# Antibody recognition of a Bacteroidales phosphatidylinositol kinase

Target kinase: MRKCKVYVNGIEAGILTEFDFPRNYQFKYHEEYLNSKLPGVSLSMPLQDKEYHSPVLFPYFFNLLSEGENRAMQASIHHIDKDDDFGILLATARYDTVGAVTVEPIYD

Starting antibody Fv: VH: EVQLVQSGAEVKKPGESLKISCKGSGYTFTEDFIGWVRQMPGKGLEWMGIIFPNKSTTRYSPSFQGQVTISADKSITTAYLQWSSLKASDTAMYYCARIELVGGFLIDHWGQGTLVTVSS VL: DIVMTQTPLSSPVTLGQPASISCRSSQSVSYDPDYHSLYWLQQRPGQPPRLLIYEASKRASGVPDRFSGSGAGTDFTLKISRVEAEDVGVYYCMQMYKNPATFGGGTKVEIK

Predicted starting complex, target first:
């Protein structure tokens, strides 16, 4: 199980979790963030108290990843399997996102 | 009105190559996933794999890894399933399906199917 | 792989009577007690599959309320309260909890 904190405009909005690689992802907004009426992660992931589930990385986060040769290079540089979407997200989406959303890995 | 329209039926010989298509319309093709499902004659459904067309990233079911190629061309909203060398055991109906996240993560729209017949 | 086992294999039913289909998974397909990666599909003769039920119990858009789903963990049930002629076909359960996604073997519903 791997997890990260998800920040919207620098405010911790929720937790993104990968259950048992390579199967399922969960995203859950913090209750305090839901009460704040701040923007959600994206239009496809509006504020709600029920968690989101997906058997693949959610499209918004998937769209933060590089593609083609750049993805392969990033995976190689970070010593990550090129098919490890979540691993690449954790390695690259902390520093180089242009959007309002960033992630921070949660270590055991 | 979401639609997935697949290419027509194919009759092939063993060893020939084939590429079948699944064209999506009525939704934002680059925001959802496309899955491929095989149904052998008289058999149930089998998951083959999934593609995220916007990044051309694929994930295959282990039994199909290396056996087929799943690809997409987002400029024409089309996903593909491709064999380099067909076998008689590839005779089946092939469906594409959209995986939508809005409304609770759904495999909610299916193509009409493409029948592939491989015989000597 | 998660094995999905459906019973019965065939369900001949008198028009207007109920039908019940069981699906058992080889391991839990539940994220939590209230959220399940369990789907029911209908395949009418000569047609592609159609989504009926998602999250074990939620009806897809346009699905009549005579269809209902229940269950948790490894045991799930699809019920048709009053079978109509248009309900003839094969019904599949499906999990997307763990890769690869897998389907049950199917249950043929037919009018006797």
């Amino acid at each position: 199980m791997r997890k990260c904190k998800v920040y919207v405009n620098g405010i911790e909005a929720g937790i993104l979790t990968e259950f048992d690689f390579p199967r399922n992802y969960q995203f859950k907004y913090h209750e305090e963030y839901l009460n704040s009426k701040l923007p959600g992660v994206s239009l496809s992931m509006p504020l709600q108290d029920k968690e989101y589930h997906s058997p693949v990385l959610f499209p918004y986060f998937f769209n933060l990843l590089s593609e083609g040769e750049n993805r392969a290079m990033q995976a190689s540089i970070h010593h990550i399997d090129k098919d490890d979407d979540f691993g690449i997200l954790l390695a690259t989406a902390r520093y180089d996102t242009v959007g309002a959303v960033t992630v921070e890995p949660i270590y055991d | 009105e979401v639609q997935l329209v697949q290419s027509g039926a194919e009759v092939k010989k063993p060893g020939e190559s084939l590429k079948i298509s699944c064209k999506g319309s009525g939704y934002t093709f680059t925001e959802d996933f496309i899955g491929w499902v095989r149904q052998m004659p008289g058999k149930g459904l089998e998951w083959m794999g999934i593609i995220f067309p916007n990044k051309s990233t694929t994930r295959y079911s282990p039994s199909f890894q290396g056996q087929v190629t799943i690809s997409a061309d987002k400029s024409i909203t089309t996903a593909y399933l491709q064999w380099s060398s067909l076998k008689a055991s590839d005779t089946a109906m092939y469906y594409c399906a959209r995986i939508e996240l809005v409304g609770g993560f759904l495999i909610d729209h299916w193509g009409q199917g493409t029948l592939v017949t491989v015989s000597s | 792989d998660i094995v999905m086992t459906q019973t019965p294999l065939s369900s001949p039913v008198t028009l207007g009577q109920p039908a019940s289909i069981s699906c058992r998974s080889s391991q839990s397909v539940s994220y939590d007690p209230d959220y399940h990666s369990l789907y029911w599909l209908q395949q009418r003769p000569g047609q592609p599959p159609r989504l009926l039920i998602y999250e074990a119990s939620k009806r897809a858009s346009g699905v009549p309320d005579r269809f209902s789903g229940s269950g948790a963990g490894t045991d799930f049930t699809l019920k048709i309260s009053r079978v109509e002629a248009e309900d003839v076909g094969v019904y599949y359960c499906m999990q997307m909890y763990k890769n690869p996604a897998t389907f049950g073997g199917g249950t043929k519903v037919e009018i006797k």

The site centres on the target's P55–F58 loop and the helical residues P59, F62 and N63. The heavy chain covers this largely nonpolar patch and pairs with E67 and D85, while the light chain meets N24 and H53.

Antibody residues are labelled heavy or light, and unlabelled residues are the target's. Numbering is sequential within each chain. All structures and effects on binding are computed rather than measured.

## Round 1: heavy F105P

Heavy F105, in CDR-H3, rests against S54 and P55. Proline here is expected to enhance affinity, and the variant becomes the current lead. It keeps the P55 contact, while heavy L101 takes over S54 and light N99 hydrogen-bonds to the P55 backbone. The small, rigid ring may let its neighbours settle closer.

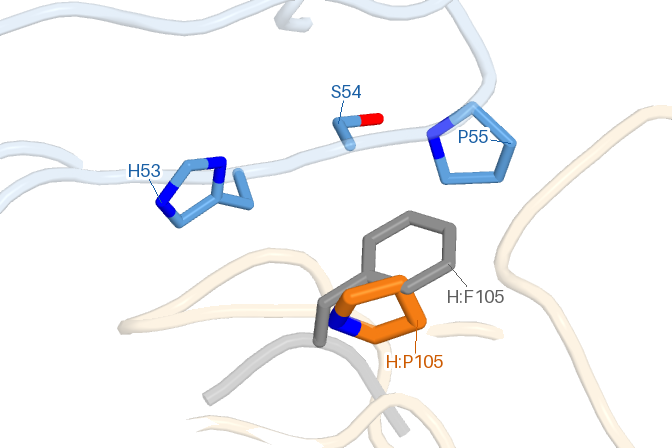
Heavy F105P near H53, S54 and P55, with the old side chain gray, the new one orange and target residues blue. Only one of the repeated predictions is pictured each time, with dashes for its possible hydrogen bonds; the text counts only contacts that most of the models share.

## Round 2: heavy T57R

Heavy T57, in CDR-H2, touches F62. Arginine scores about the same and is not kept. It retains F62 and forms salt bridges with D83 and D85, but approaches the positive R71, and heavy R59 loses its bonds to D83 and D85. The gains and losses probably cancel.

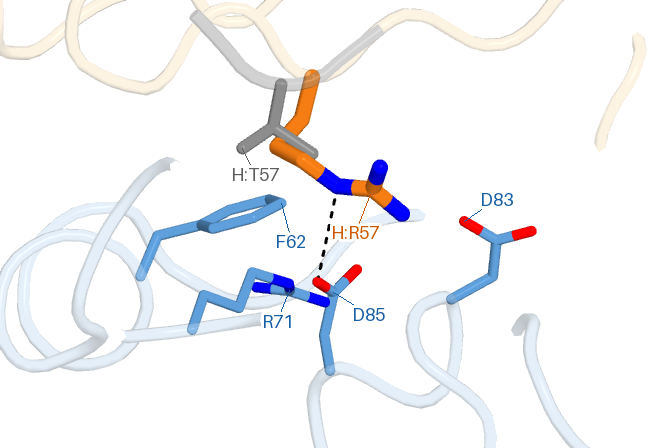
Heavy T57R among F62, R71, D83 and D85.

## Round 3: heavy T57V

Valine replaces the same threonine against F62, exchanging a hydroxyl for a methyl. The modelled interaction hardly changes, so threonine stays. Valine also touches F62, which suggests that the hydroxyl contributes little.

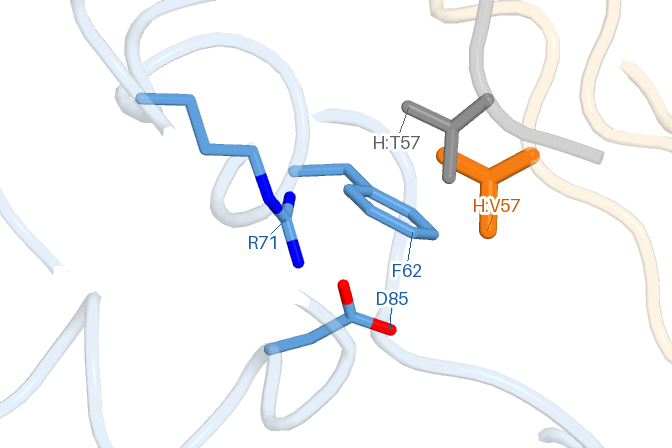
Heavy T57V beside F62, R71 and D85.

## Round 4: light K58E

Light K58, in CDR-L2, lies near the similarly charged K50. Reversing its charge leaves predicted affinity about level, and the current lead stands. Glutamate removes the repulsion but finds no stable partner, so this charge pair seems peripheral.

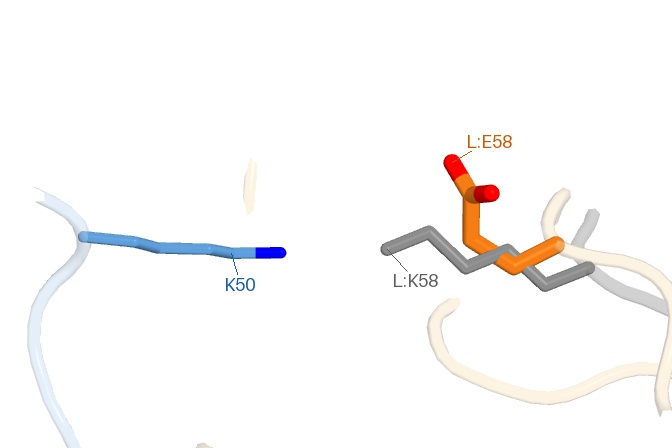
Light K58E and the target's K50.

## Round 5: light Y97L

Light Y97, in CDR-L3, hydrogen-bonds through its backbone to N24. Leucine underperforms severely in silico and is dropped. The complex can no longer be modelled reliably. A backbone bond alone does not explain this, although the ring may support the loop's shape.

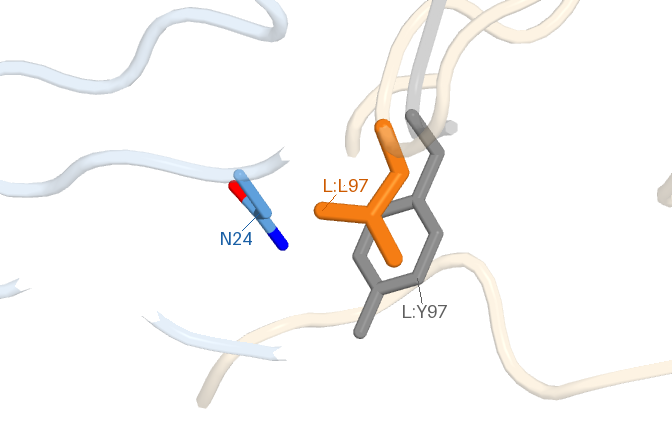
Light Y97L and the target's N24.

## Round 6: light Y31H

Light Y31, in CDR-L1, leans on H53. Histidine is roughly equivalent by the score and is not adopted. It trades H53 for contact with F19 and a hydrogen bond to Q26, apparently an even exchange.

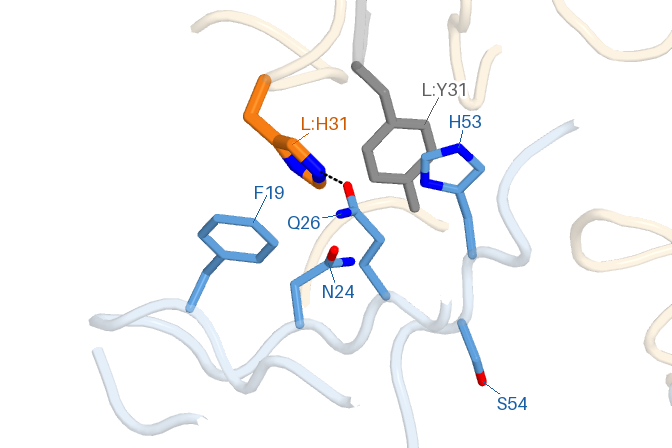
Light Y31H near F19, Q26 and H53.

## Round 7: heavy F33G

Heavy F33, in CDR-H1, sits against V56, P59 and F62. Glycine is expected to reduce affinity and is discarded. The antibody's placement becomes uncertain, plausibly because the ring anchored it on the hydrophobic patch.

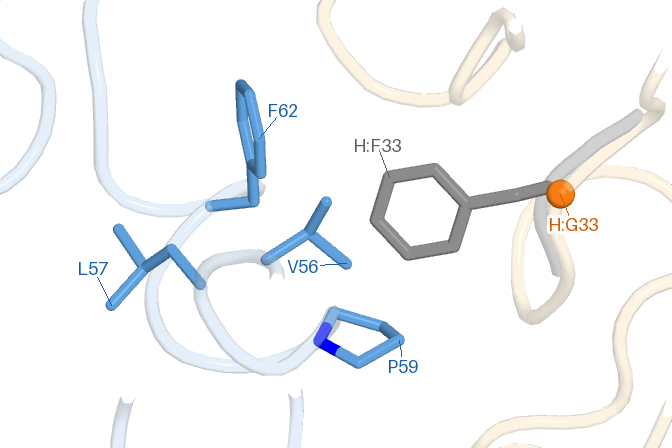
Heavy F33G laid onto the earlier design's pose, with V56, L57, P59 and F62.

## Round 8: heavy F33Y

This mutation adds a hydroxyl to the same ring over V56, P59 and F62. The modelled interaction gets stronger, and tyrosine is carried forward. All three contacts survive, joined by a hydrogen bond to the L57 backbone, and the heavy T30 backbone now bonds to N63. The hydroxyl probably secures the ring without sacrificing packing.

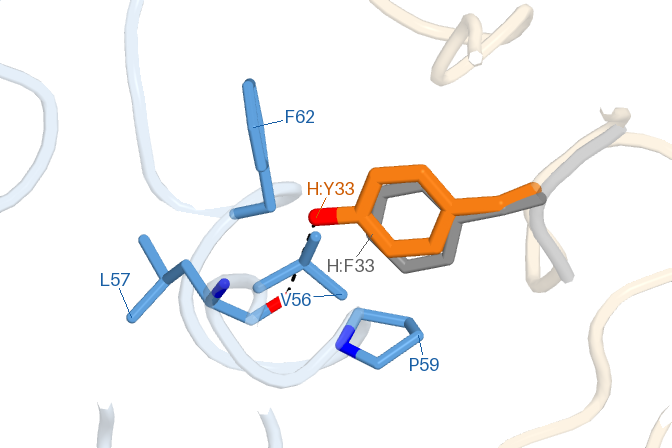
Heavy F33Y beside V56, L57, P59 and F62.

## Round 9: heavy Y33K + heavy P105Q

Heavy Y33 covers V56, P59 and F62 and bonds to L57, while heavy P105 touches P55. The double mutant is inferior by the score and is set aside. It docks differently, with lysine bonding to the R23 backbone and glutamine meeting P22 and N24. Flexible polar side chains may suit the original patch poorly, but their effects cannot be separated.

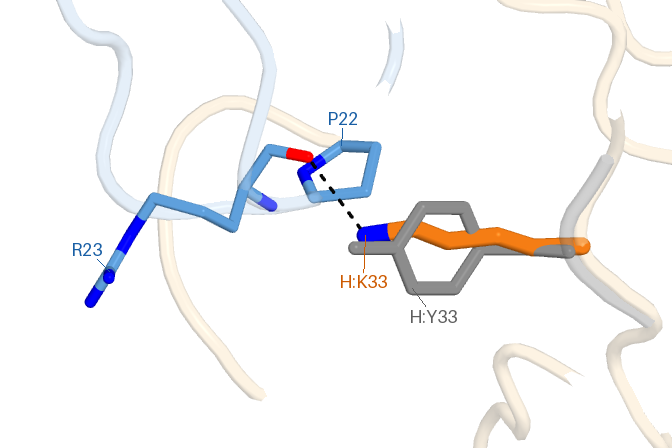
Heavy Y33K near P22 and R23, with the old binder laid onto the new pose.

## Round 10: light Y31M

Methionine replaces the light Y31 ring next to H53. The modelled interaction gets weaker, so tyrosine remains. Methionine reaches F19, N24 and H53, but hydrogen bonds from heavy T30 to N63 and light N99 to P55 disappear. Since histidine was tolerated, a flat polar ring may matter more than broader contact.

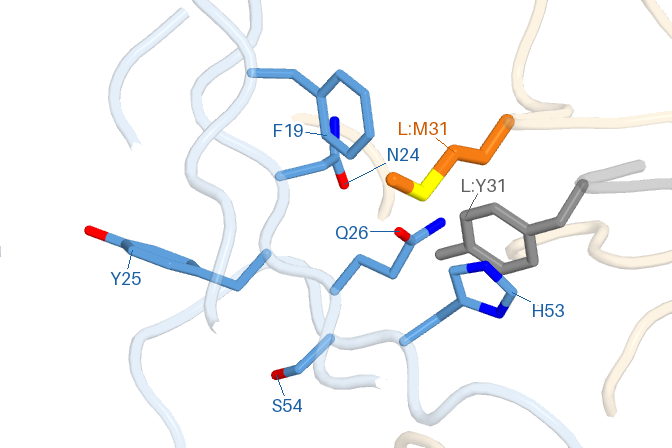
Light Y31M among F19, N24 and H53.

## Round 11: light Y31L + light N99V

Light Y31 contacts H53, and light N99, in CDR-L3, bonds to the P55 backbone. The pair underperforms in silico and is not retained. Leucine touches F19 instead, while valine, whose side chain cannot hydrogen-bond, only grazes P55 and V56. Either mutation, or both, could be responsible.

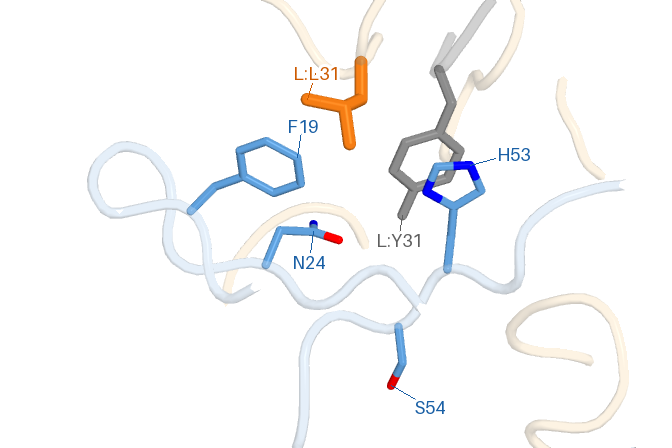
Light Y31L near F19, N24 and H53.

## Round 12: heavy T57R + heavy L101I

Heavy T57 meets F62, and heavy L101, in CDR-H3, lies against V56, F58 and P59. The combination is superior by the score and becomes the current lead. Arginine keeps F62 and bridges to D83 and D85 despite nearby R71, while heavy R59 leaves those aspartates for the P55 backbone. Isoleucine keeps leucine's partners.

Arginine alone was neutral on an earlier lead, so isoleucine's branching may fit better, or the mutations may cooperate. No variant isolates the isoleucine.

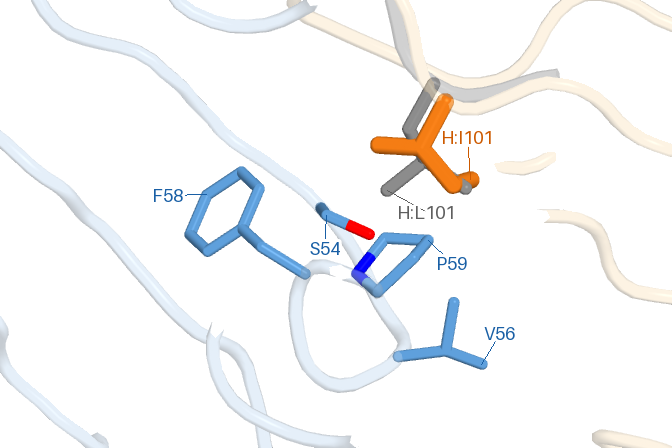
Heavy L101I beside V56, F58 and P59.

## Round 13: heavy G103Y

Heavy G103, in CDR-H3, just brushes S44, Y52, H53 and F58. Tyrosine is expected to reduce affinity sharply and is rejected. It makes no lasting target contact, the antibody shifts, and the framework residue heavy K74 loses its salt bridge to E67. Probably there is no room for a ring, or the loop needs glycine's flexibility.

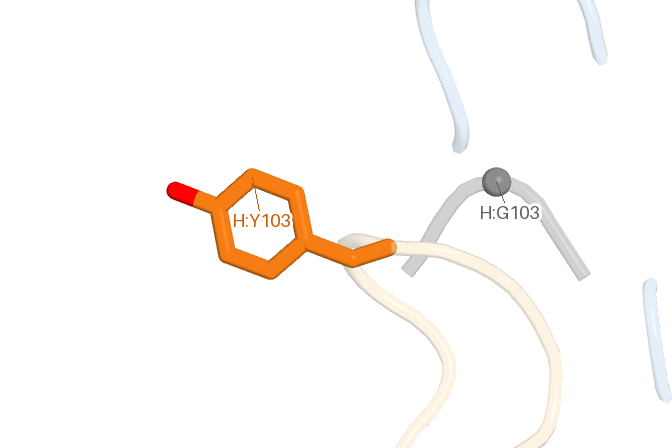
Heavy G103Y with the old binder laid onto the new pose and no target residue close enough to draw.

## Round 14: heavy Y33D + light Y35V

Heavy Y33 engages V56, L57, P59 and F62, while light Y35, in CDR-L1, touches H53. The modelled interaction gets far weaker, and neither mutation is kept. In a different binding orientation, aspartate pairs with R23 and valine has no consistent partner. A charge on the hydrophobic patch is a plausible cause, though losing the light-chain ring may contribute.

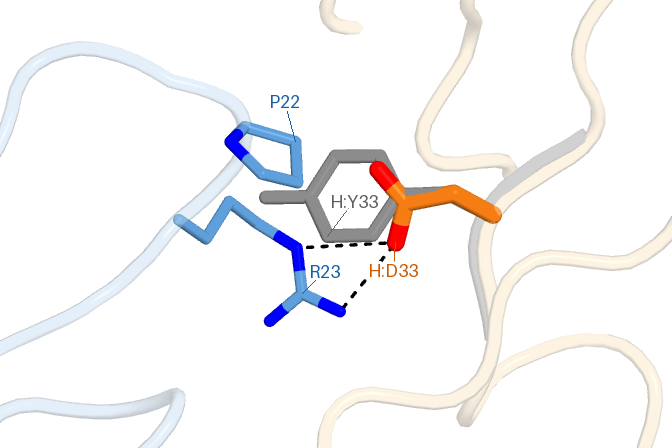
Heavy Y33D near P22 and R23, with the old binder laid onto the new pose.

## Round 15: light K98R

Light K98, in CDR-L3, rests on P22. Arginine performs comparably in silico, so lysine stays. The new side chain touches N24 and forms a salt bridge with D20, while heavy R59 loses its bond to P55. The cost of desolvating the charges may offset the new pairing.

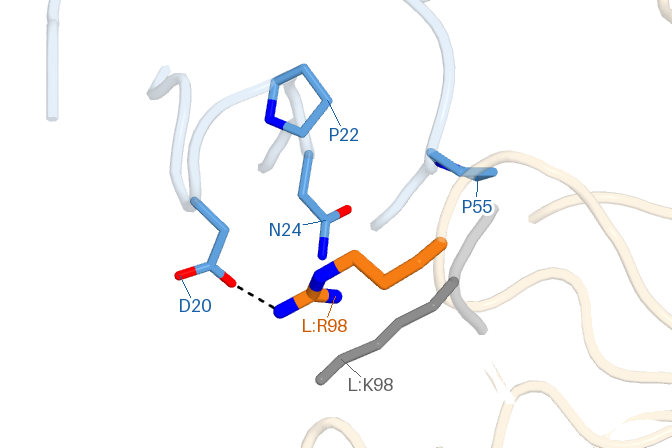
Light K98R among D20, P22 and N24.

## Round 16: light M96F

Light M96, in CDR-L3, scarcely reaches P55. The phenylalanine variant outperforms the current lead in silico and replaces it. Its ring packs against P55, probably gaining from the favourable fit of aromatic faces on proline. Heavy R59 regains its D85 salt bridge, although both it and light N99 lose their bonds to the P55 backbone.

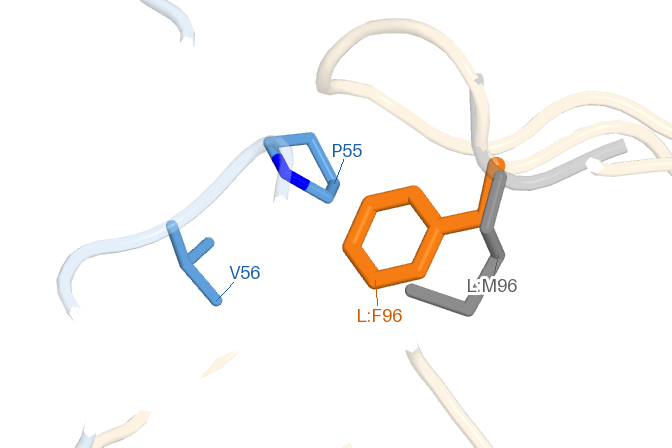
Light M96F beside P55 and V56.

## What the target asks of a binder

The best design carries heavy F33Y + T57R + L101I + F105P and light M96F. It is far superior to the start by the score, and its interface is predicted with confidence.

Final Fv: VH: EVQLVQSGAEVKKPGESLKISCKGSGYTFTEDYIGWVRQMPGKGLEWMGIIFPNKSRTRYSPSFQGQVTISADKSITTAYLQWSSLKASDTAMYYCARIEIVGGPLIDHWGQGTLVTVSS VL: DIVMTQTPLSSPVTLGQPASISCRSSQSVSYDPDYHSLYWLQQRPGQPPRLLIYEASKRASGVPDRFSGSGAGTDFTLKISRVEAEDVGVYYCMQFYKNPATFGGGTKVEIK

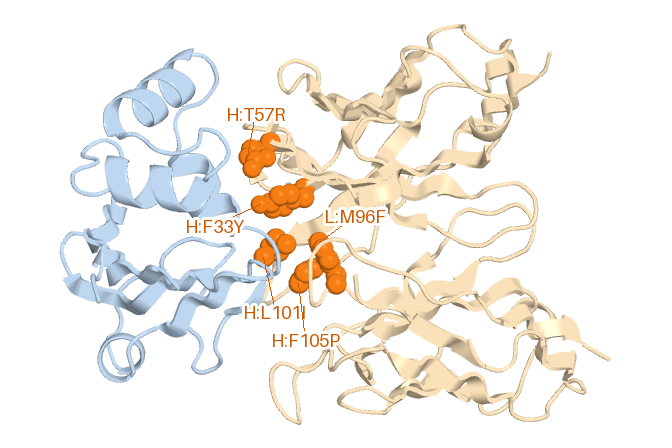
The final complex, with the target pale blue, the binder pale orange and side chains that differ from the start as orange spheres.

The predictions favour a closely fitted hydrophobic centre. Heavy Y33, F52 and I101 together cover the target's V56, F58, P59 and F62, with the tyrosine also bonding to the L57 backbone. P55 is best served by compact heavy P105 and aromatic light F96.

Around this centre, heavy T30 and N54 hydrogen-bond to the target's N63. Basic heavy R57 and R59 face the target's D85, and heavy K74 faces E67. Light Y31 and Y35 set rings against the target's H53.

The models argue against removing the ring at heavy 33, adding bulk at heavy 103, or putting aliphatic side chains at light 31 or light 97. A new salt bridge alone brings no predicted gain in this series, so close packing on the central patch is the better priority.